The target, a DUF551 domain-containing protein from Gammaproteobacteria, poses a problem of mixed chemistry: greasy side chains, prolines and charged groups share one surface. A binder has to cover the nonpolar parts without leaving polar groups stranded. All structures and binding effects here are computed, and would need confirming by experiment.

Target sequence: MSQWIKCSERMPESGVLVMVYSPPQPGDYPDSVRIDFDAIEPESEGDYWINHGEHYEQWCIIAKGGDDIEWRGPSEKAPYTHWMPLPAPPED

Starting minibinder, 91 residues: EEISEEELRRFVDLVISVKAERFRREGYRSIDVDVFIERGENGDVLVTIIFWAYNEDTGERIAEVNVFRYANGRFYVERVSREEKRRLLRR

Computed backbone of the complex, before any changes:
Amino acid sequence: MSQWIKCSERMPESGVLVMVYSPPQPGDYPDSVRIDFDAIEPESEGDYWINHGEHYEQWCIIAKGGDDIEWRGPSEKAPYTHWMPLPAPPED
Amino acid sequence: EEISEEELRRFVDLVISVKAERFRREGYRSIDVDVFIERGENGDVLVTIIFWAYNEDTGERIAEVNVFRYANGRFYVERVSREEKRRLLRR
């Protein structure tokens, strides 16, 4: 069975796609879980997540395109606390 | 070794399912997805999944380009230049 691994204990191999988990936030639905996909940037000292960084940059572009748009995008630093390998395919 | 079409489809479905839930949580009710799969001569597979998400309440539109490379039995995140991203997002 797949198990979540604390980022504070061990980071995944750079470049390899993993599932990531972030803590719940106030206002989240009771059944919602903050799960996504990401990978650590090679040569980044283990603290830059590729997809998160690109998502942050996209939000920066959107905000610059509208004078009245408040910043509502993700934080610059990824909020992930855990990761795990992709689940294995189902077996018969 | 070589990933099957069935395993690729399951990977794509997993990514779509998980990210669609994230987009809905962020208020994007309308989601379109484009998927492109390219098999290389060396056995590598490049999977591009583009989400087009719309929040009708705020008027915000986003597009998220996700490119993955399957190699050596594992998926990797493929970094895409800003220029390439713009080319992929012409719609």

The binder meets the target mainly through its first helix and fourth strand. Each candidate is built on the best design so far, the working design. Replacements are always in the binder.

## Candidate 1

The replacement is F to Y at position 11, in the first helix, where F11 rests against target L17 and L86. Against the starting design, the variant wins on predicted affinity and becomes the working design. Y11 contacts target L86 and P89 and hydrogen-bonds to the P87 backbone. The hydroxyl probably adds a polar anchor while the ring keeps covering nonpolar surface.

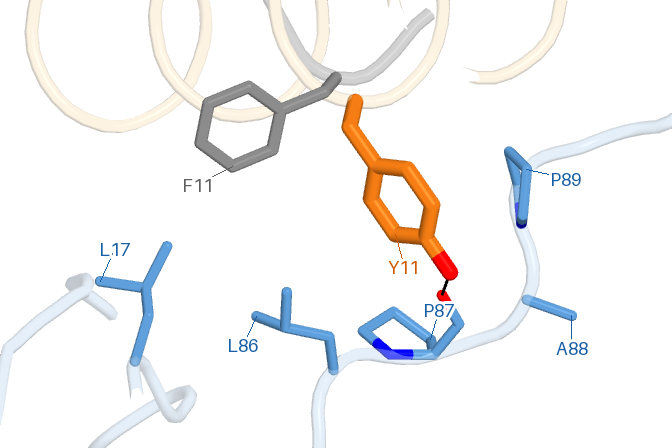
F to Y at position 11 near target L17, L86, P87 and P89, with the old side chain gray, the new one orange and target residues blue. These views use one predicted model apiece and draw its polar contacts as dashes; the text counts only contacts that most of the models share.

## Candidate 2

This combines E to Y at position 7, R to E at 10 and R to H at 74. E7 grazes target P89, R10 lies along P89 to E91 and bonds to the P90 backbone, and R74 pairs with E13. Engineered into the working design, these replacements loosen predicted binding and are dropped. Y7 gains proline contacts and a backbone hydrogen bond, but E10 keeps only P90 and H74 gives up the salt bridge. Placing a carboxylate near the target's acidic tail may contribute.

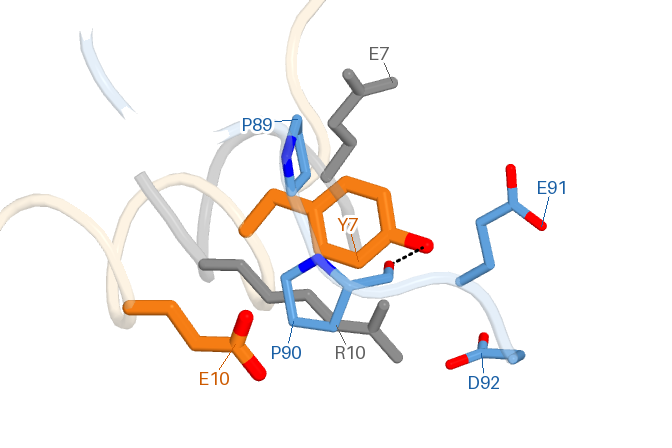
R to E at position 10 and E to Y at 7, beside target P89 to D92.

## Candidate 3

Next come V to Y at position 18, E to Q at 26 and R to Q at 74. V18 covers target I35 to F37, E26 hydrogen-bonds to H55, and R74 pairs with E13. So, this variant versus the working design: they are predicted to bind about the same, and nothing is adopted. Y18 reaches target M19, while both glutamines lose their predecessors' polar links. Gains and losses may cancel.

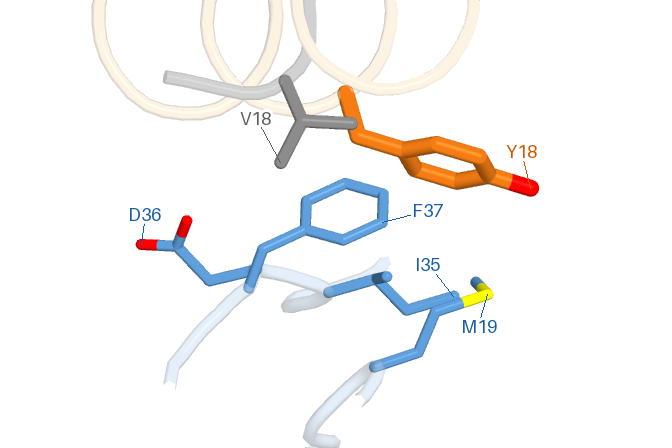
V to Y at position 18, with target M19, I35, D36 and F37.

## Candidate 4

Here we have E to Y at position 26, A to Q at 63 and K to H at 85. E26 bonds to target H55, while A63 and K85 only brush Q58 and E54, respectively. Relative to the working design, this is expected to bind about the same, and it is set aside. Y26 meets target W59, G73 and P74, and H85 meets Q58, but the added contact brings no evident net benefit.

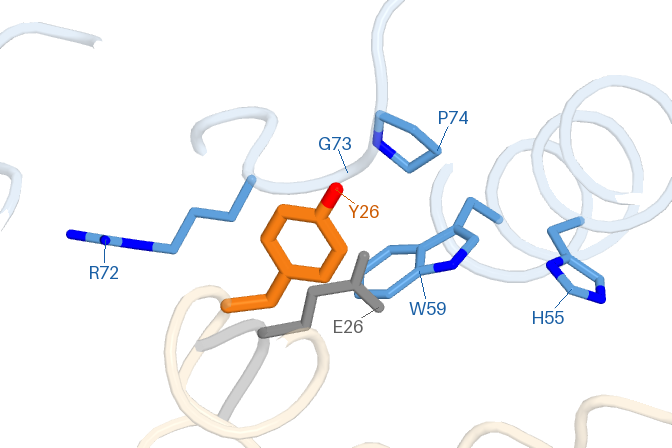
E to Y at position 26, with target H55, W59, G73 and P74.

## Candidate 5

The replacements are R to F at position 10, N to D at 72 and F to W at 75. R10 lies along target P89 to E91, loop residue N72 has no stable partner, and F75 touches L17 and L86 while pairing backbones with L17. With these, the modelled binder holds the target more firmly, and all are kept. F10 sits against P89 and P90, W75 retains the old contacts, and D72 stays clear. Aromatic rings suit proline, and tryptophan offers more nonpolar surface, though the individual contributions are unresolved.

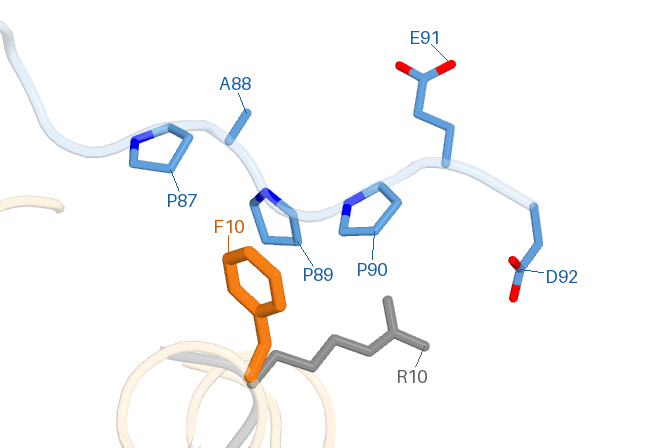
R to F at position 10, beside target P87 to D92.

## Candidate 6

This is Y to F at position 11, where Y11 touches target L86 and P89 and bonds to the P87 backbone. When you put phenylalanine back, predicted affinity falls, so tyrosine stays. F11 returns to target L17 and L86 without the hydrogen bond. Together with candidate 1, this suggests the hydroxyl matters.

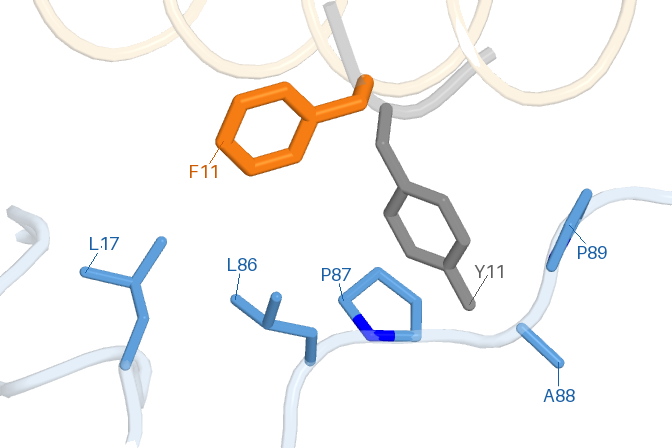
Y to F at position 11, with target L17, L86, P87 and P89.

## Candidate 7

Now take E to R at position 6, A to I at 20 and V to L at 77. Helix residues E6 and A20 have no lasting target contact. V77, in the fourth strand, pairs backbones with target G15 and touches L17, A39 and I50. Against the working design, the variant wins on computed affinity, and all three carry forward. R6 bonds to the target P90 backbone, and binder I20 remains off the interface. L77 keeps the backbone pairing and trades L17 for D38, perhaps filling its niche better.

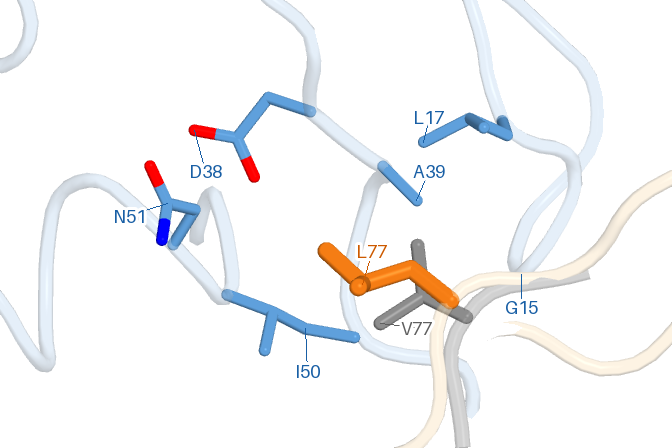
V to L at position 77, among target G15, L17, D38, A39 and I50.

## Candidate 8

The replacement is R to K at position 74, whose arginine forms a salt bridge with target E13. Engineered into the working design, lysine roughly preserves predicted binding, and arginine stays. K74 makes the same bridge, so either positive side chain seems adequate.

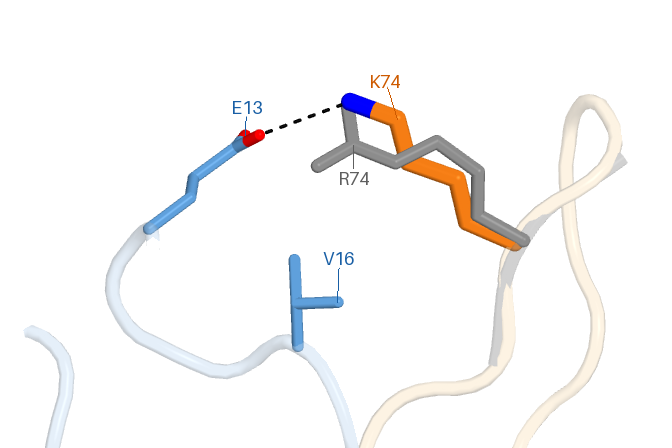
R to K at position 74, with target E13 and V16.

## Candidate 9

This combines E to S at position 1, E to P at 41 and L to I at 89, all loop positions without consistent target contact. So, this variant versus the working design: the variant is predicted to bind tighter, and takes its place. The new residues make no stable contact either. Elsewhere, binder R25 gains a bond to the target I35 backbone and binder V80 meets I50 and N51, while some other polar links disappear. The effect looks indirect, and the contacts do not explain it.

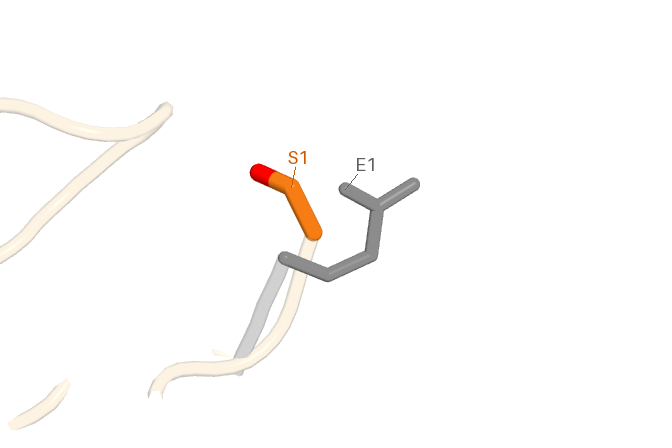
E to S at position 1, with no target residue near enough to draw.

## Candidate 10

Here it is F to W at position 10, where F10 leans on target P89 and P90. Relative to the working design, the tryptophan variant is predicted to bind about the same, so F10 remains. W10 extends to target P87 and A88, but the smaller ring apparently covers what matters.

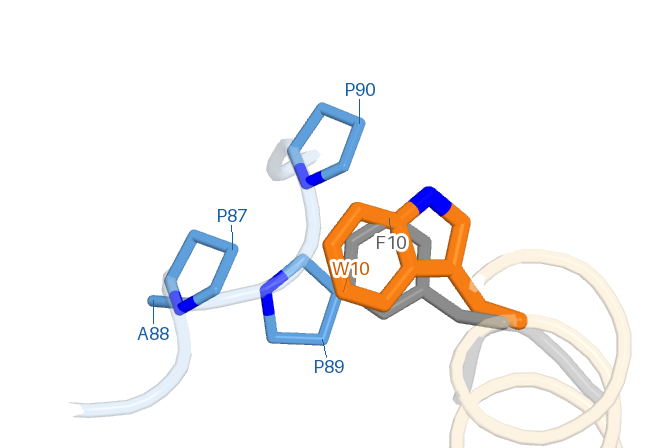
F to W at position 10, along target P87 to P90.

## Candidate 11

Next is L to V at position 77. L77 contacts target D38, A39 and I50 and pairs backbones with G15. With valine, the modelled binder holds the target less firmly, so leucine stays. V77 swaps D38 for L17, the binder shifts, and its R25 loses its bonds to the target backbone. A longer side chain at 77 probably seats the binder better, consistent with candidate 7.

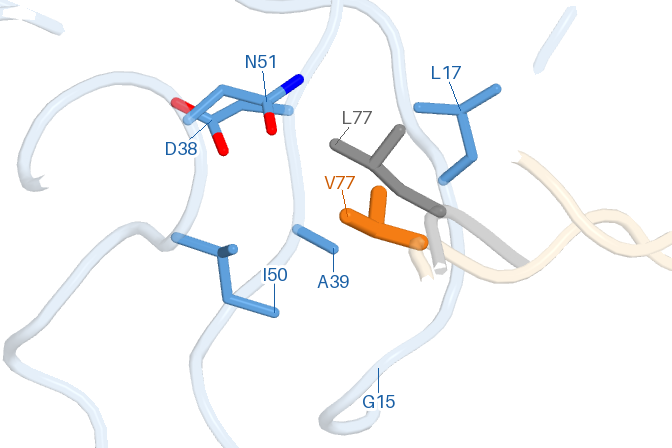
L to V at position 77, among target G15, L17, D38, A39 and I50.

## Candidate 12

The replacements are V to L at position 18, L to M at 77 and R to K at 82. V18 covers target I35 to F37, L77 meets D38, A39 and I50, and R82 hydrogen-bonds to E54 and H55. When you put these in, predicted affinity holds about level, and the working design stands. The binder shifts, with L18 adding target M19 and M77 adding L17, F37 and N51, while K82 only skims E57. Broader packing may offset the lost hydrogen bonds.

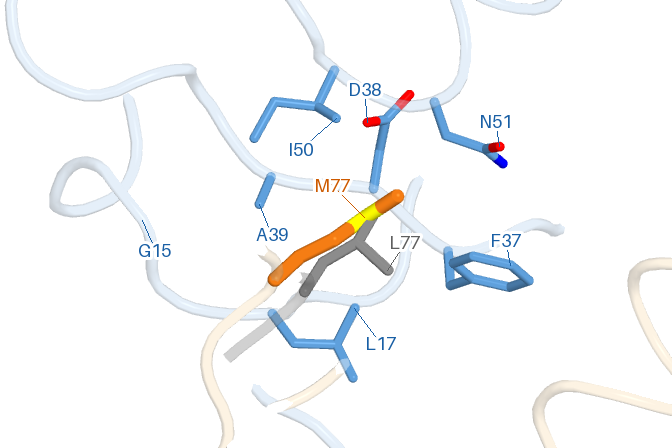
L to M at position 77, with target L17, F37, D38, A39, I50 and N51.

## Candidate 13

This combines L to I at position 14, K to R at 19 and R to Q at 82. L14 touches target F37 and P87, K19 pairs with D36, and R82 bonds to E54 and H55. Against the working design, the variant about ties on predicted affinity and is not kept. In a shifted pose, R19 retains the salt bridge and adds bonds to target N51 and the F37 backbone. That may compensate for I14 leaving P87 and Q82 making only glancing contact.

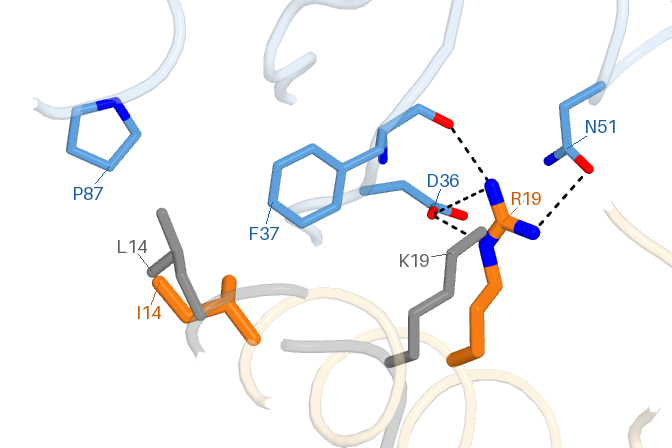
K to R at position 19 and L to I at 14, with target D36, F37, N51 and P87.

## Candidate 14

Now take R to E at position 25, V to H at 80 and R to F at 82. R25 bonds to the target V33 and I35 backbone despite nearby R34. V80 touches I50, N51 and E54, and R82 bonds to E54 and H55. Engineered into the working design, the set loosens predicted binding and is discarded. E25 and H80 hardly reach the target, and F82 moves to I61. Removing the like-charge pairing with R34 apparently cannot repay the lost hydrogen bonds and packing.

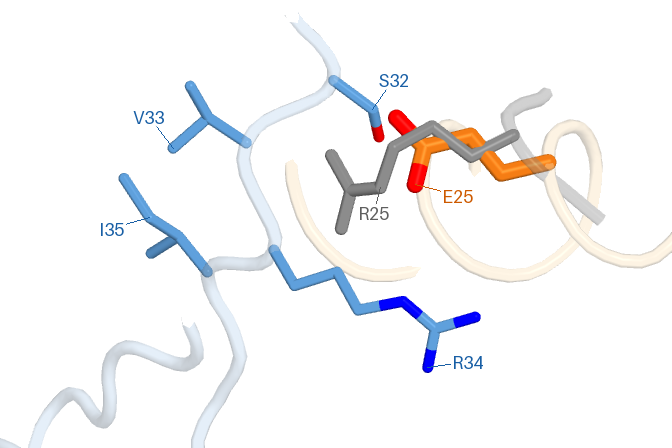
R to E at position 25, beside target S32 to I35.

## Candidate 15

Here we have F to W at position 10, I to V at 50 and W to L at 75. F10 touches target P89 and P90, binder I50 lies off the interface, and W75 covers L17 and L86. So, this variant versus the working design: the variant is expected to bind more weakly, and is dropped. L75 keeps the same partners, but W10 now bonds to the target P87 backbone and Y11 loses that bond. Since W10 alone is predicted to be about neutral, the smaller residues at 75 and 50 are suspects, alone or in combination with it.

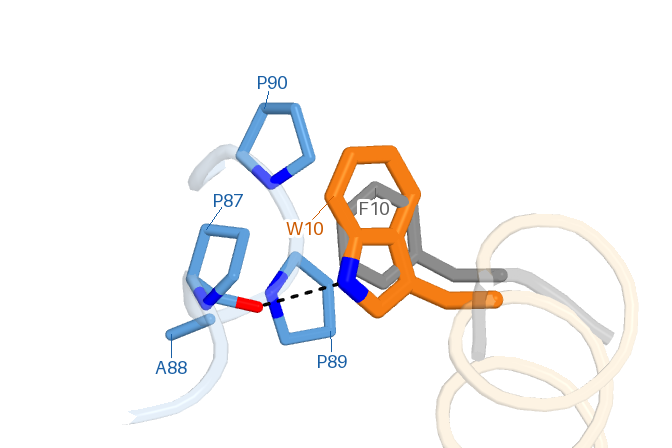
F to W at position 10, beside target P87 to P90.

## Candidate 16

The replacement is E to H at position 26, where E26 now only brushes target H55. Relative to the working design, the histidine variant is predicted to bind worse, so glutamate stays. H26 grazes target Y29, while binder R25 loses its bond to I35 and V80 leaves target I50. The cost may lie in those changes, since the local contacts explain little.

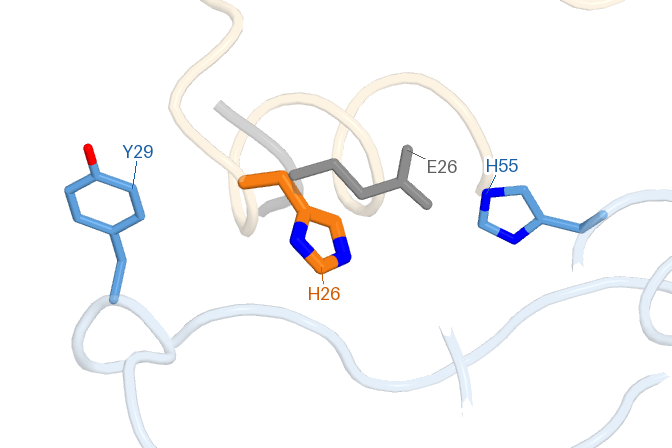
E to H at position 26, with target Y29 and H55.

## Candidate 17

This combines L to S at position 14, V to R at 18 and E to T at 84. L14 touches target F37 and P87, V18 covers I35 to F37, and E84 lies against Q58, W59 and I62, bonding to W59. With these, the modelled binder holds the target about as firmly, and none is adopted. S14 keeps only F37, and T84 only I62. R18 takes over the V33 and I35 backbone bonds from R25, which turns to target D36, possibly making up for the lost packing.

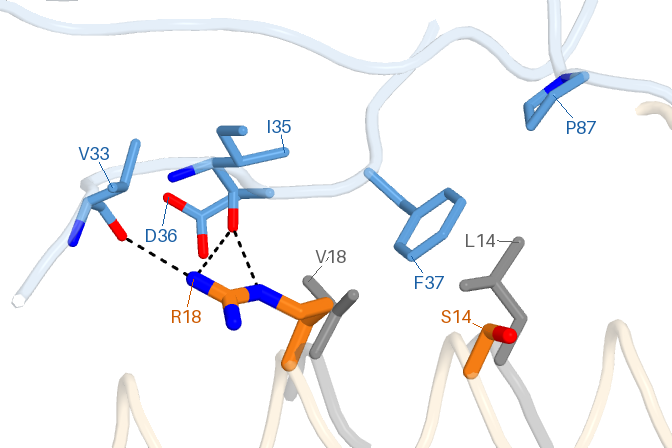
V to R at position 18 and L to S at 14, with target V33, I35, D36, F37 and P87.

## Candidate 18

The replacements are E to Q at position 7, E to D at 26 and F to A at 68. E7 touches target P89, E26 skims H55, and F68, in the third strand, rests on L17. When you put these in, predicted affinity falls, and the working design is unchanged. Q7 keeps P89, but D26 and A68 lose contact. Removing the ring from target L17 is a plausible cause, though it is not tested alone.

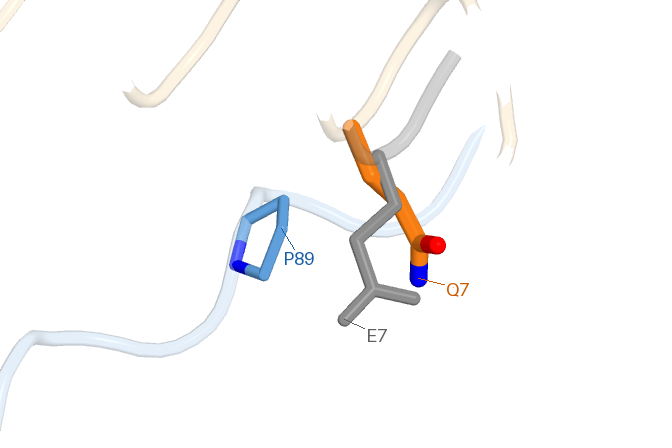
E to Q at position 7, beside target P89.

## What this target wants

The best design is candidate 9, which also carries the replacements from candidates 1, 5 and 7. It is predicted to bind far better than the start, with a confidently modelled interface.

Final sequence: SEISERELRFYVDLVISVKIERFRREGYRSIDVDVFIERGPNGDVLVTIIFWAYNEDTGERIAEVNVFRYADGRWYLERVSREEKRRLIRR

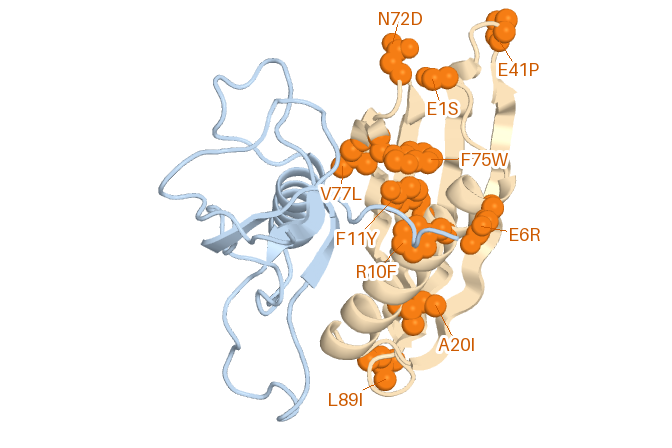
The final complex, with the target pale blue, the binder pale orange and side chains that differ from the start as orange spheres.

The predictions favor aromatic cover for target L17, L86 and the proline-rich tail: F or W at binder position 10, Y at 11, and probably large rings at 68 and 75. Positions 75 and 77 pair backbones with target L17 and G15. The best-supported single choices are tyrosine over phenylalanine at 11 and leucine over valine at 77, with methionine at 77 tolerated in one combination.

Nonpolar residues at 14, 15 and 18 cover target F37, although 14 and 18 accept considerable change. Around them, the favored design sets positive side chains against acids: R6 with target D92, K19 and R22 with D36, and R or K at 74 with E13. Binder R25 bonds to exposed target backbone, while V80, R82 and E84 engage the target's helical region.

The predictions argue against histidine at 26 and, less certainly because they come in combinations, glutamate at 10 or 25 and smaller side chains at 68 or 75. Extra contact alone is no guarantee, as several bulkier variants merely tie on predicted affinity.